Researcher: The target is a cyclophilin-like domain-containing protein from Methanobrevibacter: MKFKITINDNEYHADMVDCDLVNQIADMCPFEVTFKQHRNQEYFTKLPSQANDDGCPLTTTILKNKLYYYQQWNAFVIVYEDTNVSPYELTYVGEFDEDVSEYLQEAGRNIFVEMDAE

The starting minibinder is: QRNRSGLTLEEKLEHAEDFIRYSRAHFEERLRENGGRATAEEIRRFEEAYSTAVRARAETLAKMAQ

Predicted structure:
Amino acid sequence: MKFKITINDNEYHADMVDCDLVNQIADMCPFEVTFKQHRNQEYFTKLPSQANDDGCPLTTTILKNKLYYYQQWNAFVIVYEDTNVSPYELTYVGEFDEDVSEYLQEAGRNIFVEMDAE
Amino acid sequence: QRNRSGLTLEEKLEHAEDFIRYSRAHFEERLRENGGRATAEEIRRFEEAYSTAVRARAETLAKMAQ
Repeated sequence: MKFKITINDNEYHADMVDCDLVNQIADMCPFEVTFKQHRNQEYFTKLPSQANDDGCPLTTTILKNKLYYYQQWNAFVIVYEDTNVSPYELTYVGEFDEDVSEYLQEAGRNIFVEMDAE
Repeated sequence: QRNRSGLTLEEKLEHAEDFIRYSRAHFEERLRENGGRATAEEIRRFEEAYSTAVRARAETLAKMAQ
């Protein structure tokens, strides 16, 4: 499954994991939302509806150009700097099909994002 | 003091404080949306995440004091 993720009018595409969590997020699409920069590593936003990551494999390592979900904040996360966030655990949900990390390093505190499942 | 293999102690402290704050805020919002109710699983997930962040903060502060 692919998502179209438009960031400040720049159109990108992501290859998404084939799983129930991603299907739940796809059912919320299309939506528009502002992502907030967090700790110079990521942008995150609260999803419009509560999703459930039951049974999903969890990781503390998050990698640039990859997308994650954090259940405790109901948050969709775009990562632009590799890091380990132990002890906090996130679910990998997808990856951009090109490098967006250099743009995101300079995009500022907030980015406007349009999310659409294709 | 930055470590290339991971977060500095200052970054770890900031993450722990953010996880405490954002986890609590999200749980309170869920309660408001559901008329003051949460499922047992939602309560358990919140308490586990919150206690994990509180412990991480305490451990990080102890290391910073060394």

Modeller: All structures and binding effects here are computed, not measured.

Researcher: What does F19M do in the binder's first helix?

Modeller: It is expected to help. Like phenylalanine, methionine rests against the target's Y70, W73 and Y88, but its flexible chain may fit these rings better. The binder's H15 also gains contact with target V85 and Y88, though its D18 loses a hydrogen bond to target H38. F19M is kept.

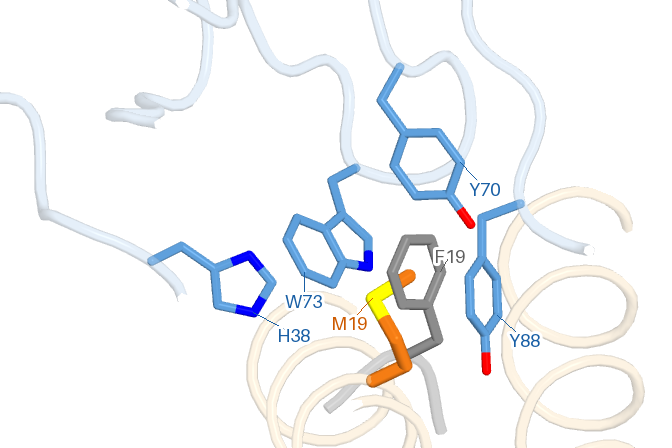
F19M with target H38, Y70, W73 and Y88, showing the old side chain in gray, the new in orange and target residues in blue. These views use one predicted model apiece and draw its polar contacts as dashes; only those that persist from model to model count as bonds in the text.

Researcher: And R45F, in the second helix?

Modeller: That is computed to be very unfavorable. Arginine hydrogen-bonds to the target's Y69 and the backbone of its A51 and Q71. Phenylalanine cannot, which may explain why no reliable binding arrangement emerges.

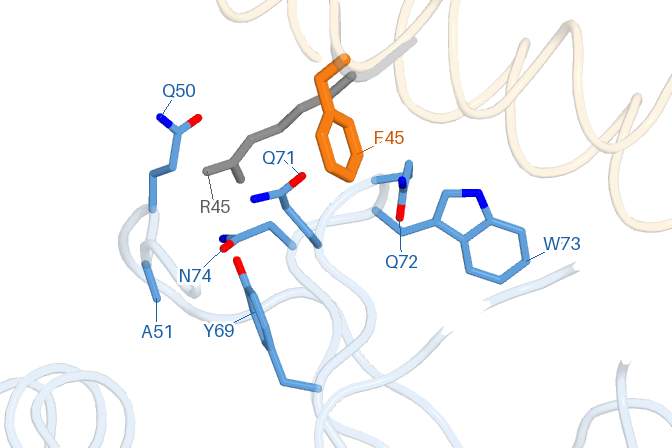
R45F overlaid on the earlier pose, with target Q50, A51, Y69 and Q71.

Researcher: What about M19L?

Modeller: It is expected to hurt badly, leaving the binder's placement uncertain. Leucine is also hydrophobic, but its shorter, branched shape may not follow methionine between target Y70, W73 and Y88.

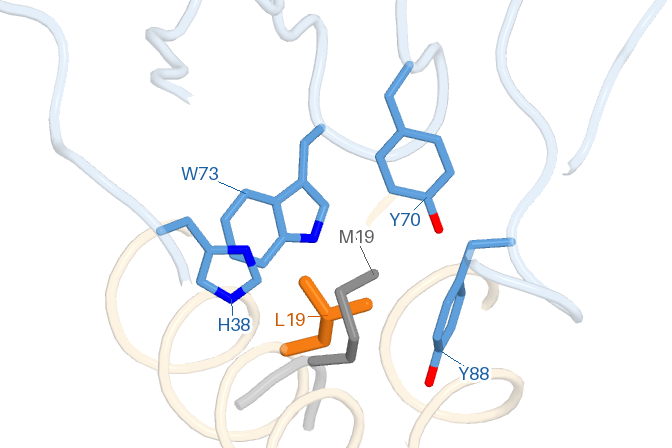
M19L with target Y70, W73 and Y88.

Researcher: How does A16T fare in the first helix?

Modeller: The computed effect is strongly unfavorable. Alanine only grazes target Y88, yet threonine yields no dependable complex. Perhaps space is tight, or its branching strains the helix.

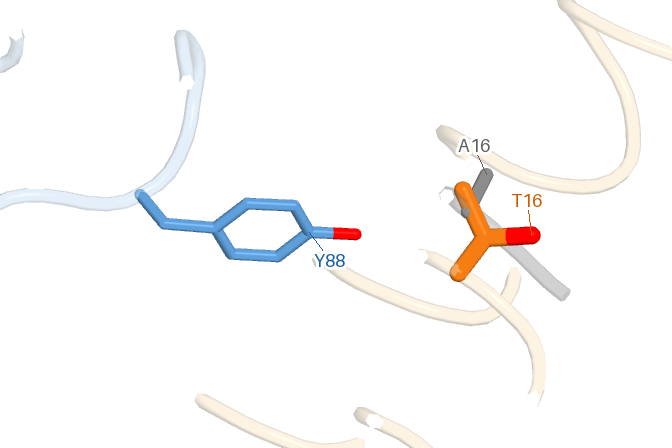
A16T beside target Y88.

Researcher: And S23K, further along that helix?

Modeller: It is expected to hurt greatly. Serine hydrogen-bonds to target W73, whereas the lysine variant has no clear placement. A long, charged chain probably cannot replace that short polar link.

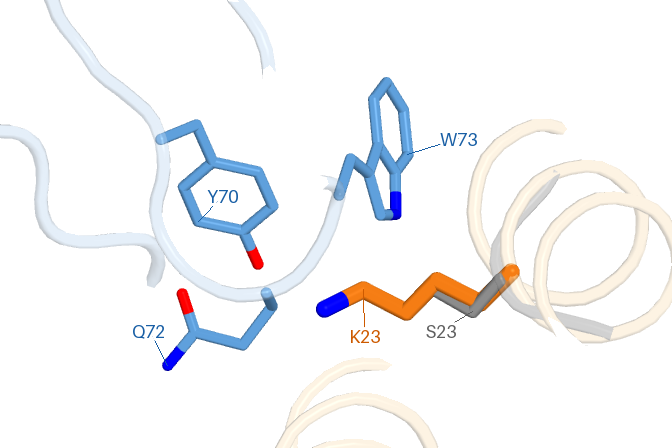
S23K overlaid on the earlier pose, with target Y70, Q72 and W73.

Researcher: What happens with R30V?

Modeller: This mutation is computed to be favorable and is carried forward. Neither residue at this first-helix position steadily touches the target. Elsewhere, the binder's R45 and E48 settle against target Q72, while its E29 loses a salt bridge to target K46. The contacts offer no clear explanation.

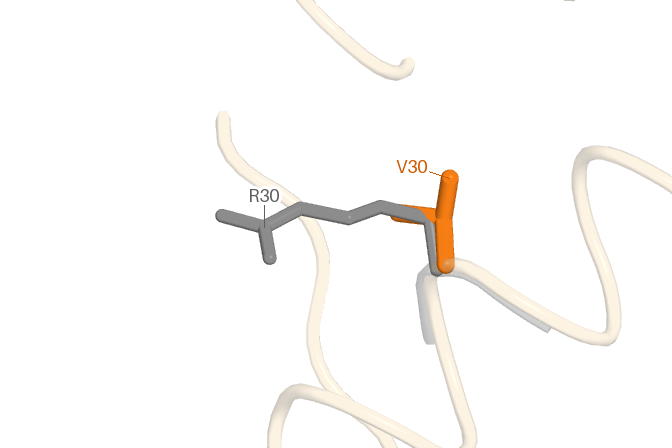
R30V, with no target residue close enough to draw.

Researcher: And nearby E33D?

Modeller: Little change is expected. Aspartate is shorter but keeps the negative charge and the salt bridge to target K46. E33 stays.

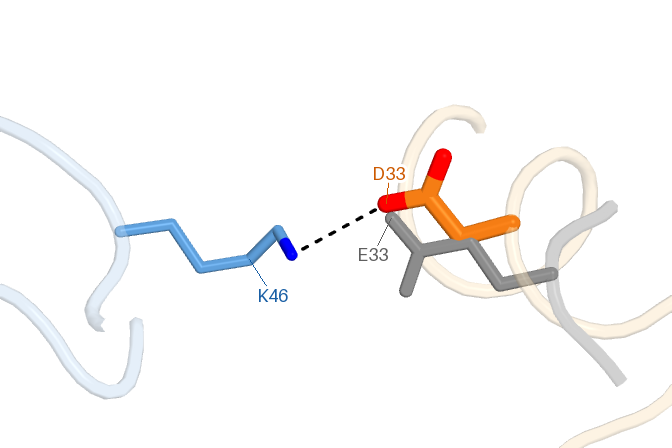
E33D with target K46.

Researcher: What does A16M+T52A do?

Modeller: The pair is computed to be highly unfavorable, with no trustworthy complex. It adds bulk near target Y88 and trims a second-helix threonine that lies against target P87 and Y88. Either mutation, or both, could be responsible.

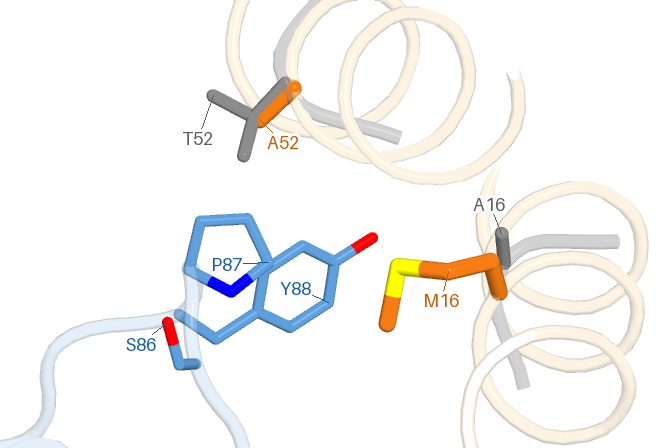
A16M+T52A with target S86, P87 and Y88.

Researcher: How about H26N, in the first helix?

Modeller: It is computed to be about neutral. Histidine leans on target K46 and W73, while asparagine only brushes them and Q72, so the ring seems dispensable. The best design so far is unchanged.

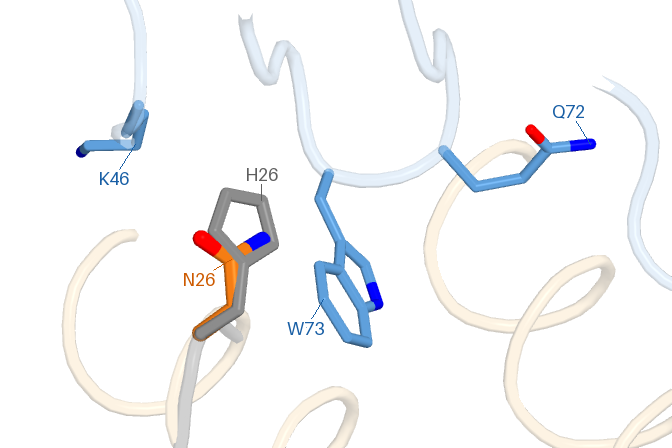
H26N with target K46, Q72 and W73.

Researcher: And S23Q+H26W?

Modeller: Together they are expected to hurt severely. Both original residues contact target W73, and with both enlarged the binder has no convincing placement. Crowding is plausible, but this trial cannot separate the mutations.

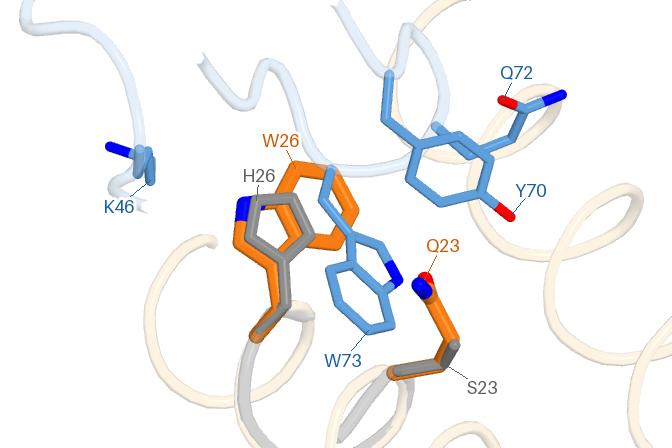
S23Q+H26W overlaid on the earlier pose, with target K46, Y70, Q72 and W73.

Researcher: What about the charge reversal E48R, in the second helix?

Modeller: It is expected to make little difference. Both residues lie against target Q72. Arginine moves the hydrogen bond from there to target Q71 and adds a salt bridge to target E89, but the binder's R44 loses its bond to Q71. These changes may cancel, and E48 stays.

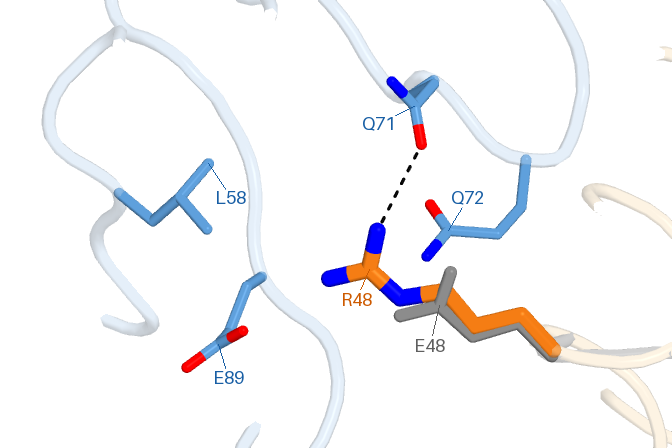
E48R with target Q71, Q72 and E89.

Researcher: How does H15Y+H26N fare?

Modeller: The combination is expected to help, and both mutations are kept. In the first helix, tyrosine preserves histidine's contacts with target R39, V85 and Y88, reaches H38 and hydrogen-bonds to E42. Asparagine rests on target W73 without histidine's packing against K46. The binder also gains a salt bridge from E14 to target R39 and a hydrogen bond from D18 to target H38. Since H26N alone is neutral, tyrosine's longer reach and hydroxyl probably matter, though the two may cooperate.

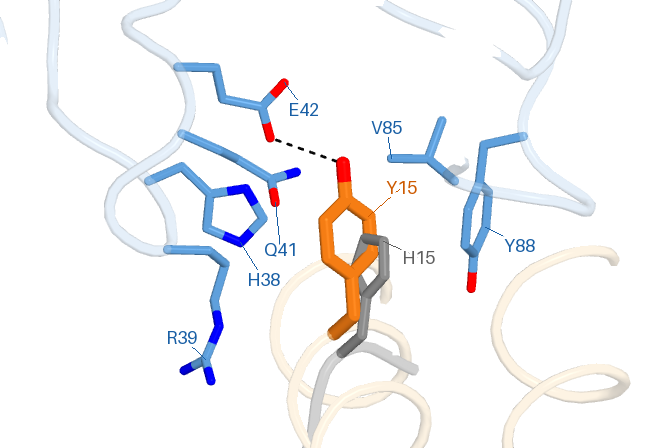
H15Y with target H38, R39, E42, V85 and Y88.

Researcher: What does A16F do?

Modeller: It is computed to be very unfavorable. Where alanine just touches target Y88, a ring might seem able to stack, but no reliable complex results. Lack of room is a likely reason.

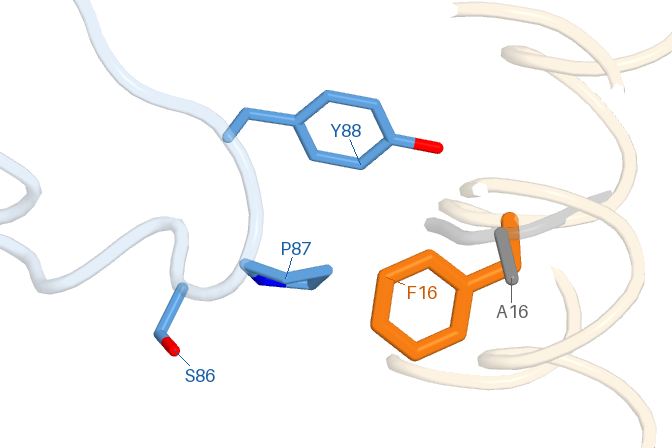
A16F with target S86, P87 and Y88.

Researcher: And L7F, in the loop before the first helix?

Modeller: Essentially no effect is expected. Both side chains merely skim target Q41, T83 and N84, so the ring probably buries little extra surface. L7 stays.

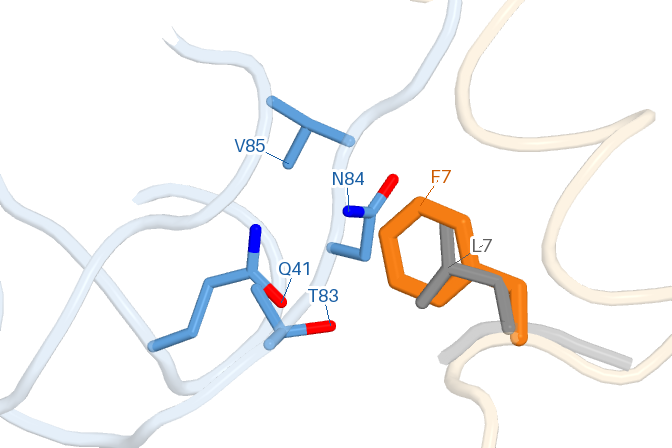
L7F with target Q41, T83 and N84.

Researcher: What about E14P+F46Y, one in each helix?

Modeller: The pair is computed to be roughly neutral and is not kept. Proline still touches target R39 but gives up glutamate's salt bridge, and tyrosine, like phenylalanine, hardly reaches target Q72. The binder's Y15 gains a hydrogen bond to target Q41 as its R45 loses one to target Q71, so gains may offset losses.

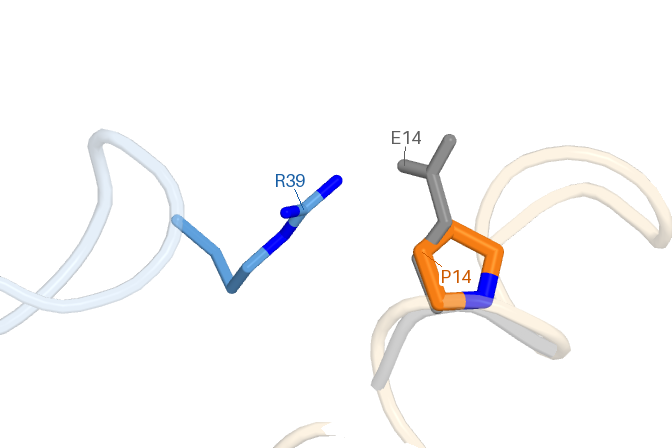
E14P with target R39.

Researcher: And A16I?

Modeller: It is expected to hurt a great deal. Alanine's light contact with target Y88 gives way to an uncertain placement, as in the threonine, methionine and phenylalanine variants. All are larger than alanine, so size is the simplest inference.

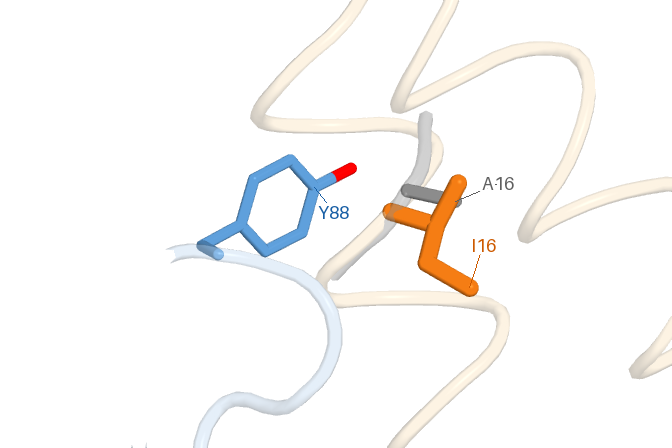
A16I beside target Y88.

Researcher: Which design is best overall?

Modeller: F19M+R30V+H15Y+H26N, which is predicted to be far more favorable than the start: QRNRSGLTLEEKLEYAEDMIRYSRANFEEVLRENGGRATAEEIRRFEEAYSTAVRARAETLAKMAQ

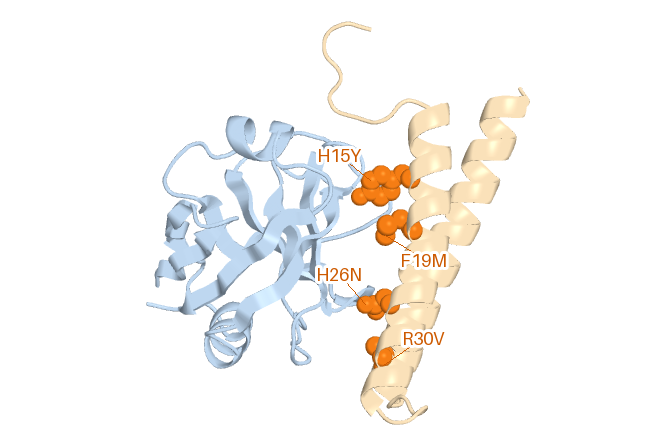
The final complex, with the target pale blue, the binder pale orange and side chains that differ from the start as orange spheres.

Researcher: What does this target want from a binder?

Modeller: The predictions favor a first helix fitted closely to the target's aromatic patch. That means methionine at binder position 19 against target Y70, W73 and Y88, a small serine at 23 bonding to W73, and tyrosine at 15, tested alongside N26, reaching target E42. The binder's Y22, never varied, covers target H38, F44 and W73.

On the second helix, they favor arginine at 45 to donate hydrogen bonds to the target's backbone and Y69, while binder T52 and A56 lie against target P87. Either acidic residue at binder position 33 suits target K46, and positions 7, 26 and 48 tolerate the single mutations tried. Valine is preferred to arginine at 30, for unclear reasons.

The predictions argue against enlarging the binder's A16, putting leucine at 19 or a long side chain at 23, and trading R45 for a nonpolar ring.